The target is a phage tail terminator-like protein from Snodgrassella, possibly a single domain of it: MLFNHISNALEQRLAALPNAPPVYYDNQVPEIPPKGAFFIAKNLPKPTIIDTLDATEIYSGIFSINVYTPAGTGRAMAENYADALHGFFFNKRFNGLLTSTVSCSQGMTTATHYMVNVSIRYQTITE

The starting design is a 63-residue minibinder: SKKEEFYELQKKILTMANELAQRNADKLSEEEFASAARALWKAILALNKIQEEMQMEEFEKEQ

Predicted structure:
């Protein structure tokens, strides 16, 4: 399945991020927040784009990563994770994907964690 | 609008977080603290869902 391939490629790359905290995907989110740093990642696919001249299909979307870090010392930690994600995904080609731009939301504080969202735009590429 | 939904839920999350911190100072029972923490976590996950919808709306507008 094409979308399963896209999700697998994004997740495989994220799993290779050095020094990443535990990562949870869409259907694996814990019922209570882990005490340390963690990510929650989800692929948000866009409608199919078809090149009618040669029937090449181009798929795009957002790989959305919520970065959670412990409150108190967590703002700098979250910013460091966001910087690492930016460097690891900005304008990169892997497994038939181009991950182009990376943006980071303004942070939000909870009782136990600081949270920022890192949004990674991707599209499929033809070689 | 989804943006109004987002900000209203964010406000509720901040209120819940402040109340939880205050209750911790007031010697909440272990069960009372756990119940409030689970409610806060559910609200945060709901906020994330709204954020995802907003992200896709903005991305689609750029076509």
């Amino acid at each position: 399945m094409l979308f399963n391939h896209i999700s697998n490629a994004l997740e495989q790359r994220l799993a290779a991020l050095p020094n990443a905290p535990p990562v949870y995907y869409d259907n694996q989110v814990p019922e209570i927040p882990p005490k340390g740093a963690f990510f929650i990642a989800k692929n948000l696919p866009k409608p199919t784009i078809i090149d009618t001249l040669d029937a090449t299909e181009i798929y795009s979307g957002i790989f959305s990563i919520n970065v959670y870090t412990p409150a108190g010392t967590g703002r700098a930690m979250a910013e460091n994770y966001a910087d690492a994600l930016h460097g690891f995904f900005f304008n990169k080609r892997f497994n038939g994907l181009l991950t182009s731009t990376v943006s980071c939301s303004q942070g939000m504080t909870t009782a136990t964690h600081y949270m920022v969202n890192v949004s990674i735009r991707y599209q499929t590429i033809t070689e | 609008s989804k943006k109004e939904e987002f900000y209203e839920l964010q406000k509720k999350i901040l209120t819940m977080a402040n109340e939880l911190a205050q209750r911790n100072a007031d010697k909440l029972s272990e069960e009372e603290f756990a119940s409030a923490a689970r409610a806060l976590w559910k609200a945060i996950l709901a906020l994330n869902k709204i954020q995802e919808e907003m992200q896709m709306e903005e991305f689609e507008k750029e076509q």

The site spans target strands bearing Tyr68, Asn117 and the basic Lys42 and Arg121, along with loops that include Pro30, Lys46 and Thr110. The binder lays its third helix across this surface, with some contact from its first. All structures are modeled, so every effect on binding is a prediction.

The first variant has valine in place of Trp41, phenylalanine in place of Leu47 and tyrosine in place of Gln63. Binder Trp41 hydrogen-bonds to the backbone of target Pro30 and nestles among Ile32, Pro33, Phe38, Ile40 and Tyr68, while Leu47 meets target Met108 and Gln63 meets target Lys46. The model says these edits greatly weaken the interface. No reliable binding arrangement emerges. Losing the large indole is a likely cause, although it is not tested alone.

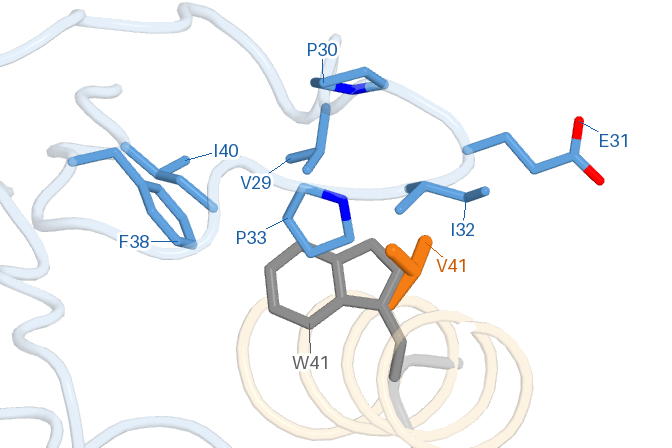
Valine in place of Trp41 near target Pro30, Ile32 and Phe38, with the old side chain gray, the new one orange and target residues blue. Dashes in these pictures mark polar contacts in a single prediction; some don't hold up in repeat predictions, and the text doesn't count them.

The next carries serine in place of Gln10, leucine in place of Phe59 and threonine in place of Glu62. Gln10 grazes target Met108, Phe59 lies against target Lys46, Ser60, Gly61, Ile62 and Arg121, and Glu62 forms a salt bridge with that arginine. The edits are predicted to render the binder less potent than the current lead, still the starting design. Ser10 has no lasting contact, Leu59 misses target Ser60 and Arg121, and the salt bridge disappears. Reduced coverage of Arg121 may explain the decline.

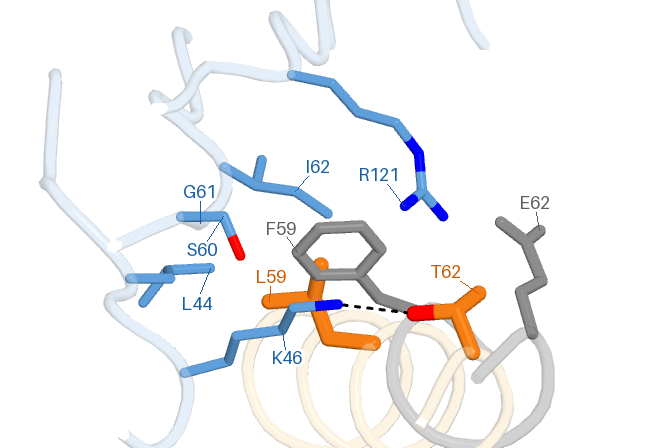
Leucine in place of Phe59 and threonine in place of Glu62, near target Lys46, Ile62 and Arg121.

Tyrosine in place of Phe59 is paired with aspartate in place of Glu60, both at positions resting on target Lys46. This variant is expected to be a weaker binder than the current lead. Tyr59 keeps most ring contacts and hydrogen-bonds to target Ser60, but the shorter Asp60 only brushes Lys46. Either the lost reach or the cost of burying a hydroxyl could be responsible.

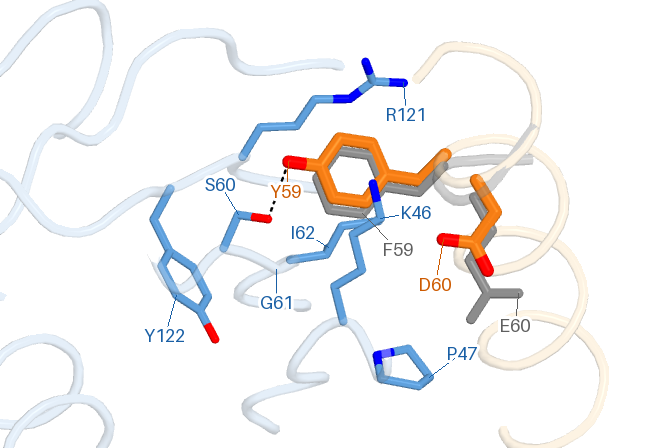
Tyrosine in place of Phe59 and aspartate in place of Glu60, near target Lys46, Ser60 and Arg121.

A single edit puts arginine in place of Gln51, which lies against target Asn117. It makes the binder bind better in the prediction, and this variant becomes the current lead. Arg51 retains that contact, while binder Gln55 loses its hydrogen bond to target Ser64. A longer polar side chain may suit this spot, but the contacts do not account for the gain.

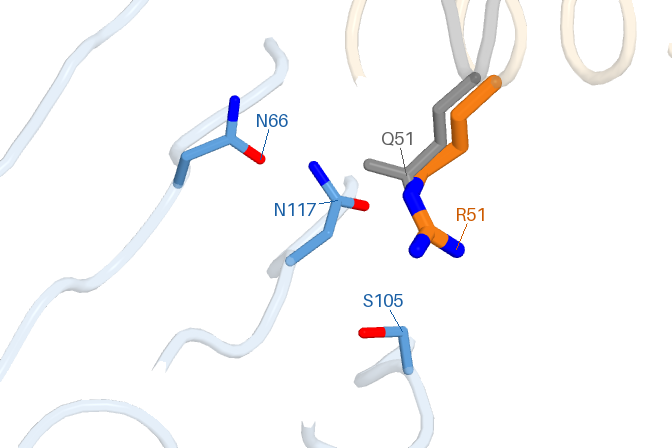
Arginine in place of Gln51, near target Asn66, Ser105 and Asn117.

Leucine in place of Arg51 changes the same neighbor of target Asn117. The model indicates a weaker interface, so arginine stays. Leucine still touches Asn117, which suggests that length or polarity matters beyond simple contact.

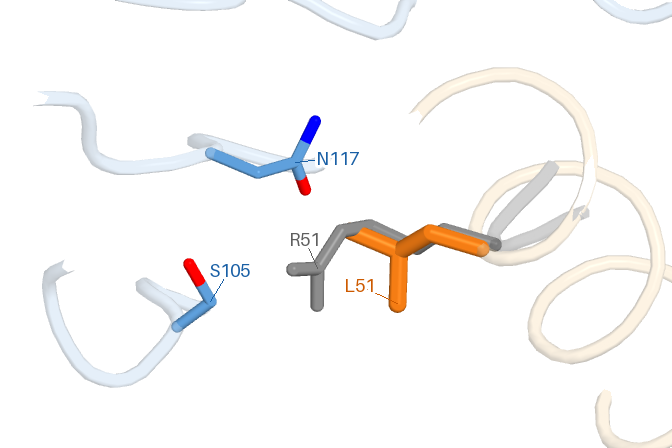
Leucine in place of Arg51, near target Ser105 and Asn117.

Isoleucine in place of Leu40 alters a residue that only skims target Ala111. The edit may render the binder far less potent than the current lead, according to the model. Ile40 has no persistent contact, binder Ile44 and Leu47 leave target Met108, and binder Ala17 leaves target Thr110. Despite new contacts elsewhere, branching near the backbone may disturb how the helices sit.

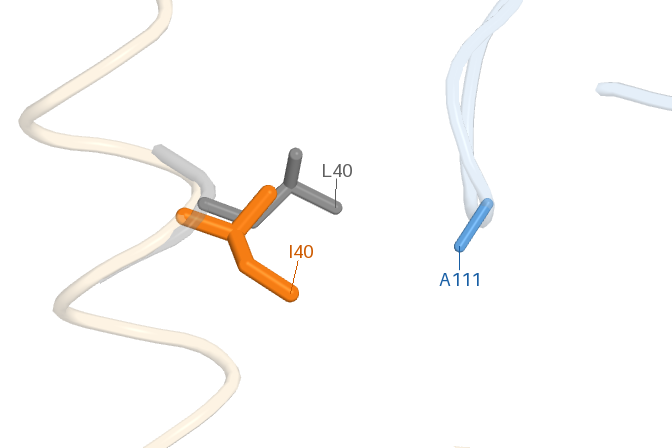
Isoleucine in place of Leu40, beside target Ala111.

Another variant combines glycine in place of Leu47, arginine in place of Lys49 and glutamate in place of Arg51. Leu47 and Arg51 touch target Met108 and Asn117 respectively, whereas Lys49 has no consistent partner in the current lead. The result is a much weaker predicted binder. Both contacts vanish, and Arg49 sits near the like charge of target Lys42. Lost packing, repulsion and a helix loosened by glycine could all contribute.

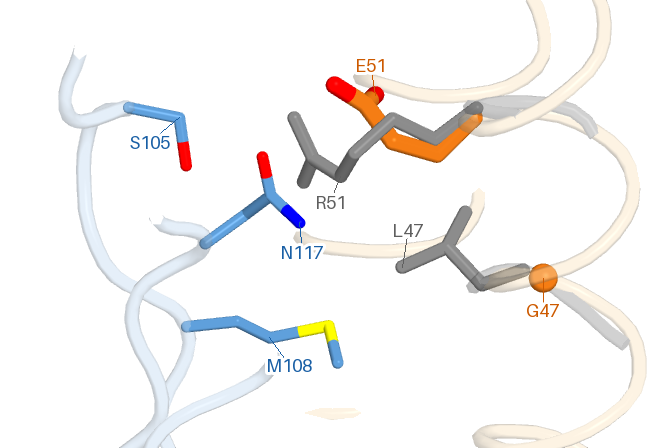
Glutamate in place of Arg51 and glycine in place of Leu47, near target Met108 and Asn117.

Lysine in place of Ile44 accompanies leucine in place of Phe59. Ile44 fits against target Tyr68, Met108 and Thr110, and Phe59 covers the patch around target Ile62 and Arg121. Together the edits make computed binding far worse. The model cannot place the binder with confidence, plausibly because a charge enters a largely nonpolar contact while a second contact shrinks.

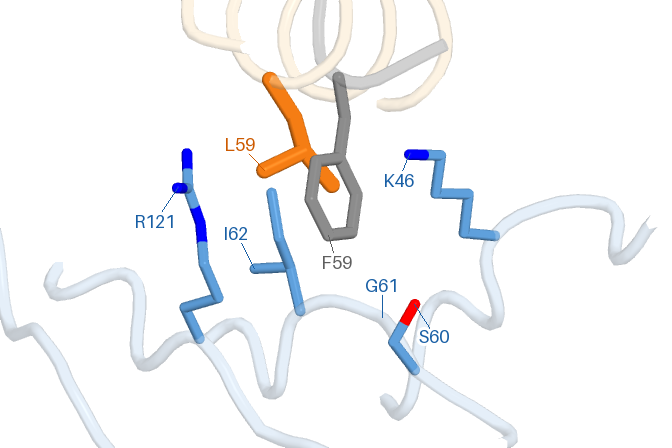
Leucine in place of Phe59, near target Lys46, Ile62 and Arg121.

Valine in place of Arg38 comes with tryptophan in place of Met56. Arg38 lightly touches target Glu31 and Ile32, and Met56 lies among target Leu44, Lys46 and Ile62. The model says the pair severely weakens the interface. No dependable complex results. Tryptophan may crowd a space suited to flexible methionine, and valine is less favorable in a helix.

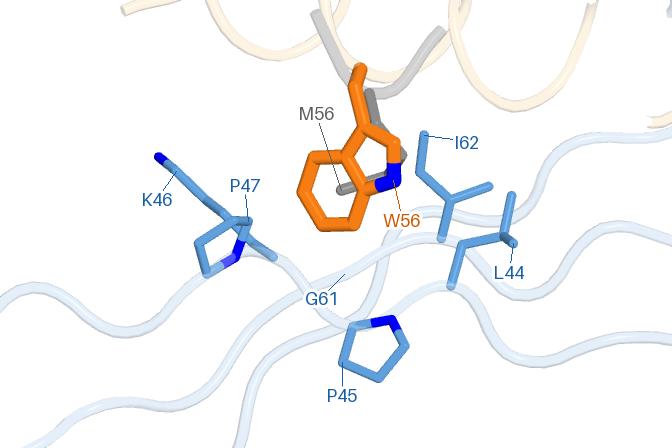
Tryptophan in place of Met56, near target Leu44, Lys46 and Ile62.

The next variant has leucine in place of Ala37 and aspartate in place of Glu52. Ala37 has no regular target contact, while Glu52 rests on target Leu44 and forms a salt bridge with Lys42. The edits are predicted to make the binder more potent, and both pass into the new current lead. Asp52 keeps both partners and adds a hydrogen bond to target Ser64. The shorter acid may fit better, although Leu37, still without a target partner, could help by supporting the fold.

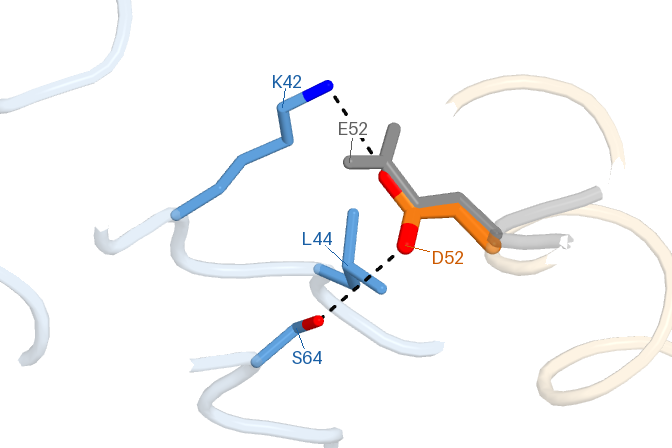
Aspartate in place of Glu52, near target Lys42, Leu44 and Ser64.

Methionine in place of Gln55 replaces an amide that hydrogen-bonds to target Asn117 and Ser119. This variant is expected to be about as effective as the current lead, which is retained. Met55 lightly touches those residues and target Leu44, Ile62 and Ser64. The hydrogen bonds may offer little net benefit over loose packing.

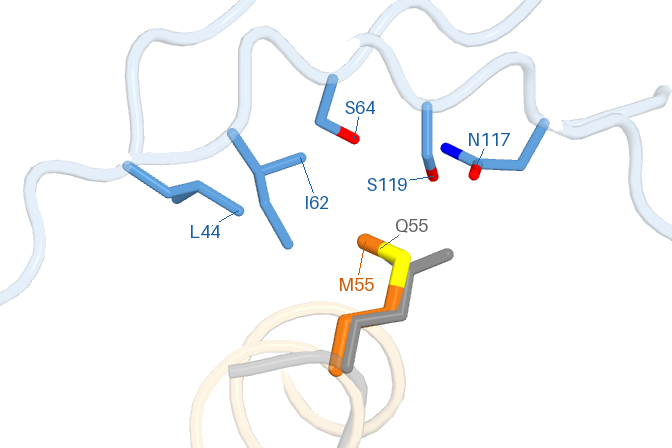
Methionine in place of Gln55, near target Ile62, Asn117 and Ser119.

Serine in place of Ala21, lysine in place of Ala36 and glutamate in place of Lys49 all alter residues without stable target contacts. They make the binder bind better in the model, and all enter the current lead. Glu49 forms a salt bridge with target Lys42, despite nearing the like charge of Asp26, and binder Leu37 now meets target Pro33. Ser21 and Lys36 remain off the interface. The charge reversal is a plausible but unisolated cause.

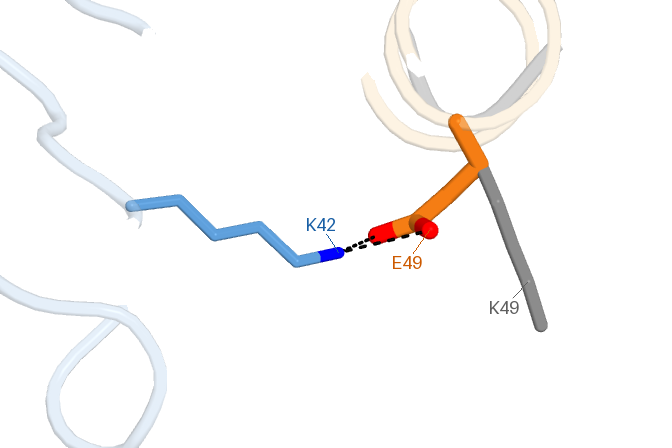
Glutamate in place of Lys49, beside target Lys42.

Proline in place of Ala17 changes a first-helix residue seated against target Thr110 and Ala111. The model says this weakens the interface. Pro17 holds neither contact, and binder Ile44 leaves target Met108. Proline probably distorts the helix, and new contacts nearby evidently do not compensate.

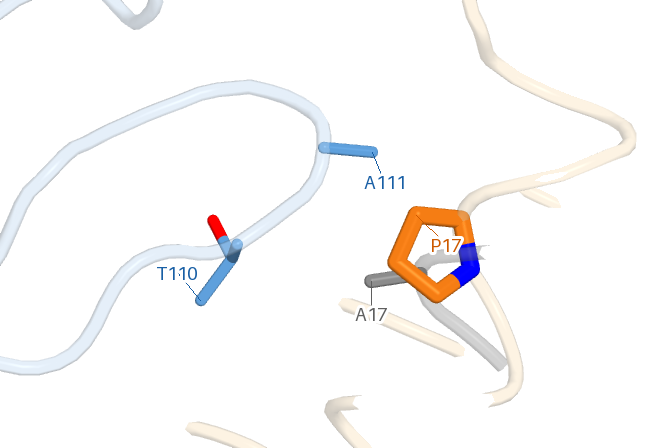
Proline in place of Ala17, near target Thr110 and Ala111.

A further variant has threonine in place of Ala17, phenylalanine in place of Ile44 and aspartate in place of Gln63. Ala17 meets target Thr110 and Ala111, Ile44 meets target Tyr68, Met108 and Thr110, and Gln63 now hydrogen-bonds to target Lys46. Predicted potency falls below that of the current lead. Phe44 additionally reaches target Met115 and Asp63 forms a salt bridge with Lys46, but Thr17 only grazes its partners. Extra bulk at 17 or 44 may spoil a close fit.

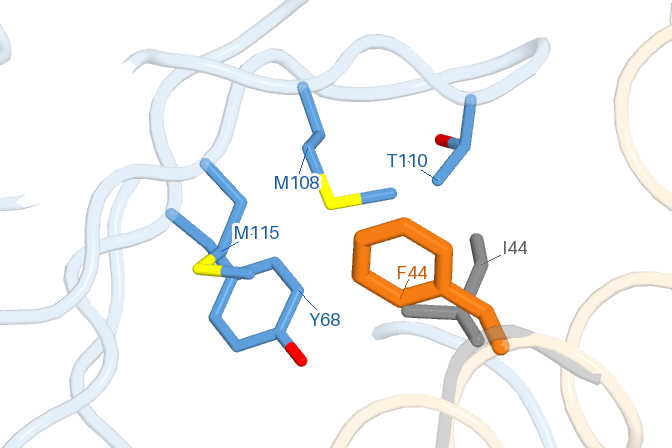
Phenylalanine in place of Ile44, near target Tyr68, Met108, Thr110 and Met115.

Tyrosine in place of Phe33 is combined with leucine in place of Gln55. Phe33 has no sustained target contact, and Gln55 hydrogen-bonds to target Asn117 and Ser119. The variant is predicted to be about equally effective, leaving the current lead unchanged. Tyr33 skims target Thr112 and Leu55 rests on Ser119, again suggesting that packing can substitute for the hydrogen bonds.

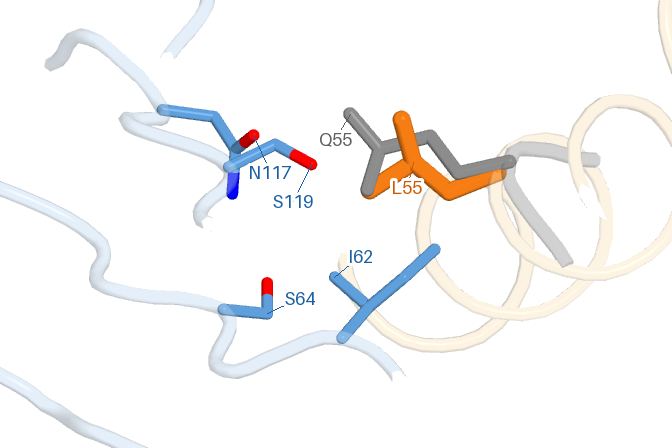
Leucine in place of Gln55, near target Ser64, Asn117 and Ser119.

Leucine in place of Gln55 recurs, removing the same hydrogen bonds, alongside serine in place of Asn18, which lacks a steady partner. The edits make essentially no difference to computed binding and are not kept. Ser18 stays clear of the target and Leu55 again meets target Ser119. As in the preceding variant, binder Ile44 loses target Met108, so that particular contact appears dispensable.

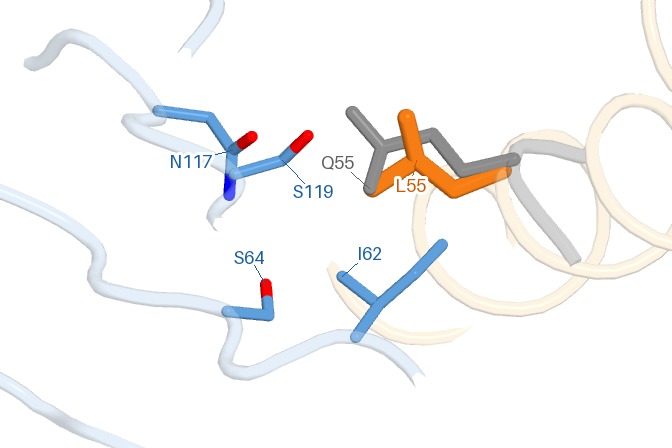
Leucine in place of Gln55, with target Ile62, Asn117 and Ser119.

Glutamate in place of Arg23 reverses a second-helix charge with no lasting target contact. The model says the interface remains about as strong, and the current lead stands. Glu23 also finds no partner, which probably explains the tolerance.

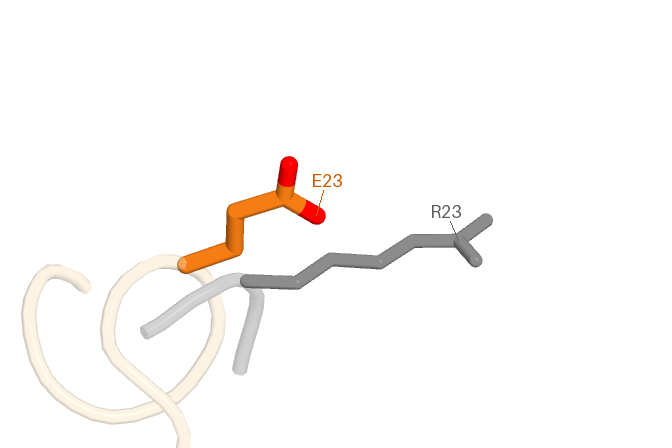
Glutamate in place of Arg23, with no target residue close enough to draw.

Glutamate in place of Trp41 is paired with valine in place of Arg51. Trp41 occupies the pocket running from target Pro30 to Phe38, Ile40 and Tyr68, and Arg51 lies on target Asn117. The edits are predicted to render the binder far less potent. No credible bound structure is obtained. A small acid likely suits the nonpolar pocket poorly, though the loss of Arg51 may contribute.

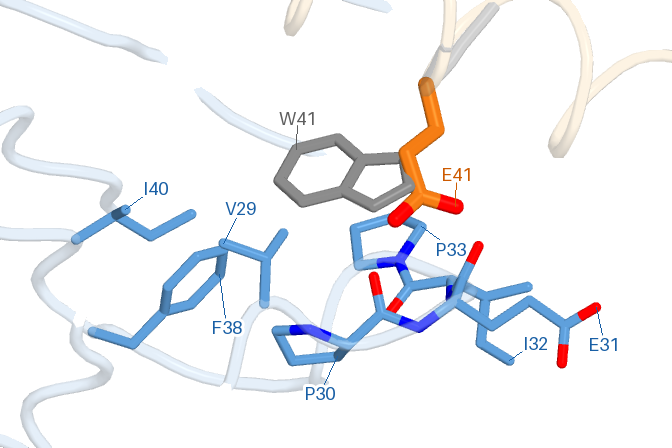
Glutamate in place of Trp41, overlaid on the earlier design's pose near target Pro30, Ile32 and Phe38.

The best design carries Ser21, Lys36, Leu37, Glu49, Arg51 and Asp52. It has a confidently modeled interface and is predicted to bind far better than the starting design: SKKEEFYELQKKILTMANELSQRNADKLSEEEFASKLRALWKAILALNEIRDEMQMEEFEKEQ

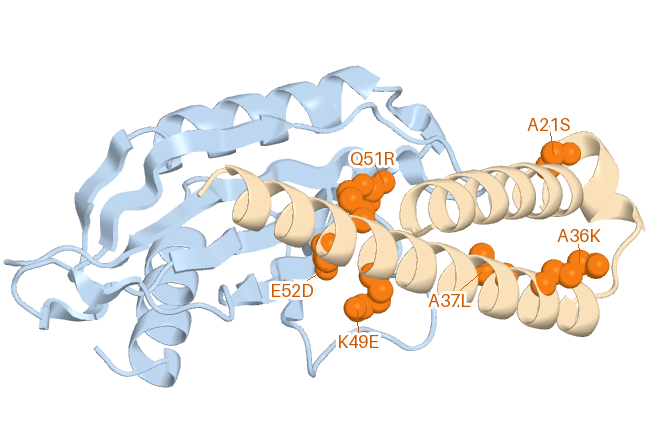
The final complex, with the target pale blue, the binder pale orange and side chains that differ from the start as orange spheres.

Against this target, the predictions favor a third helix with a row of well-fitted hydrophobic side chains: tryptophan at 41 in the pocket beside target Pro30, isoleucine at 44 on target Tyr68, leucine at 47 on target Met108, methionine at 56 by target Leu44, and phenylalanine at 59 over target Ile62 and Arg121. Acids at binder positions 49 and 52 complement target Lys42, and glutamates at 60 and 62 reach target Lys46 and Arg121. These preferences come from combined edits, so individual contributions remain uncertain.

Single edits support arginine at 51 beside target Asn117, alanine over proline at 17, and leucine over isoleucine at 40. Position 55 accepts glutamine, methionine or leucine, and 23 accepts either charge. The predictions argue against shrinking the aromatic anchors, putting charge in the nonpolar contacts, adding bulk at 44 or 56, and introducing helix-breaking residues along the interface.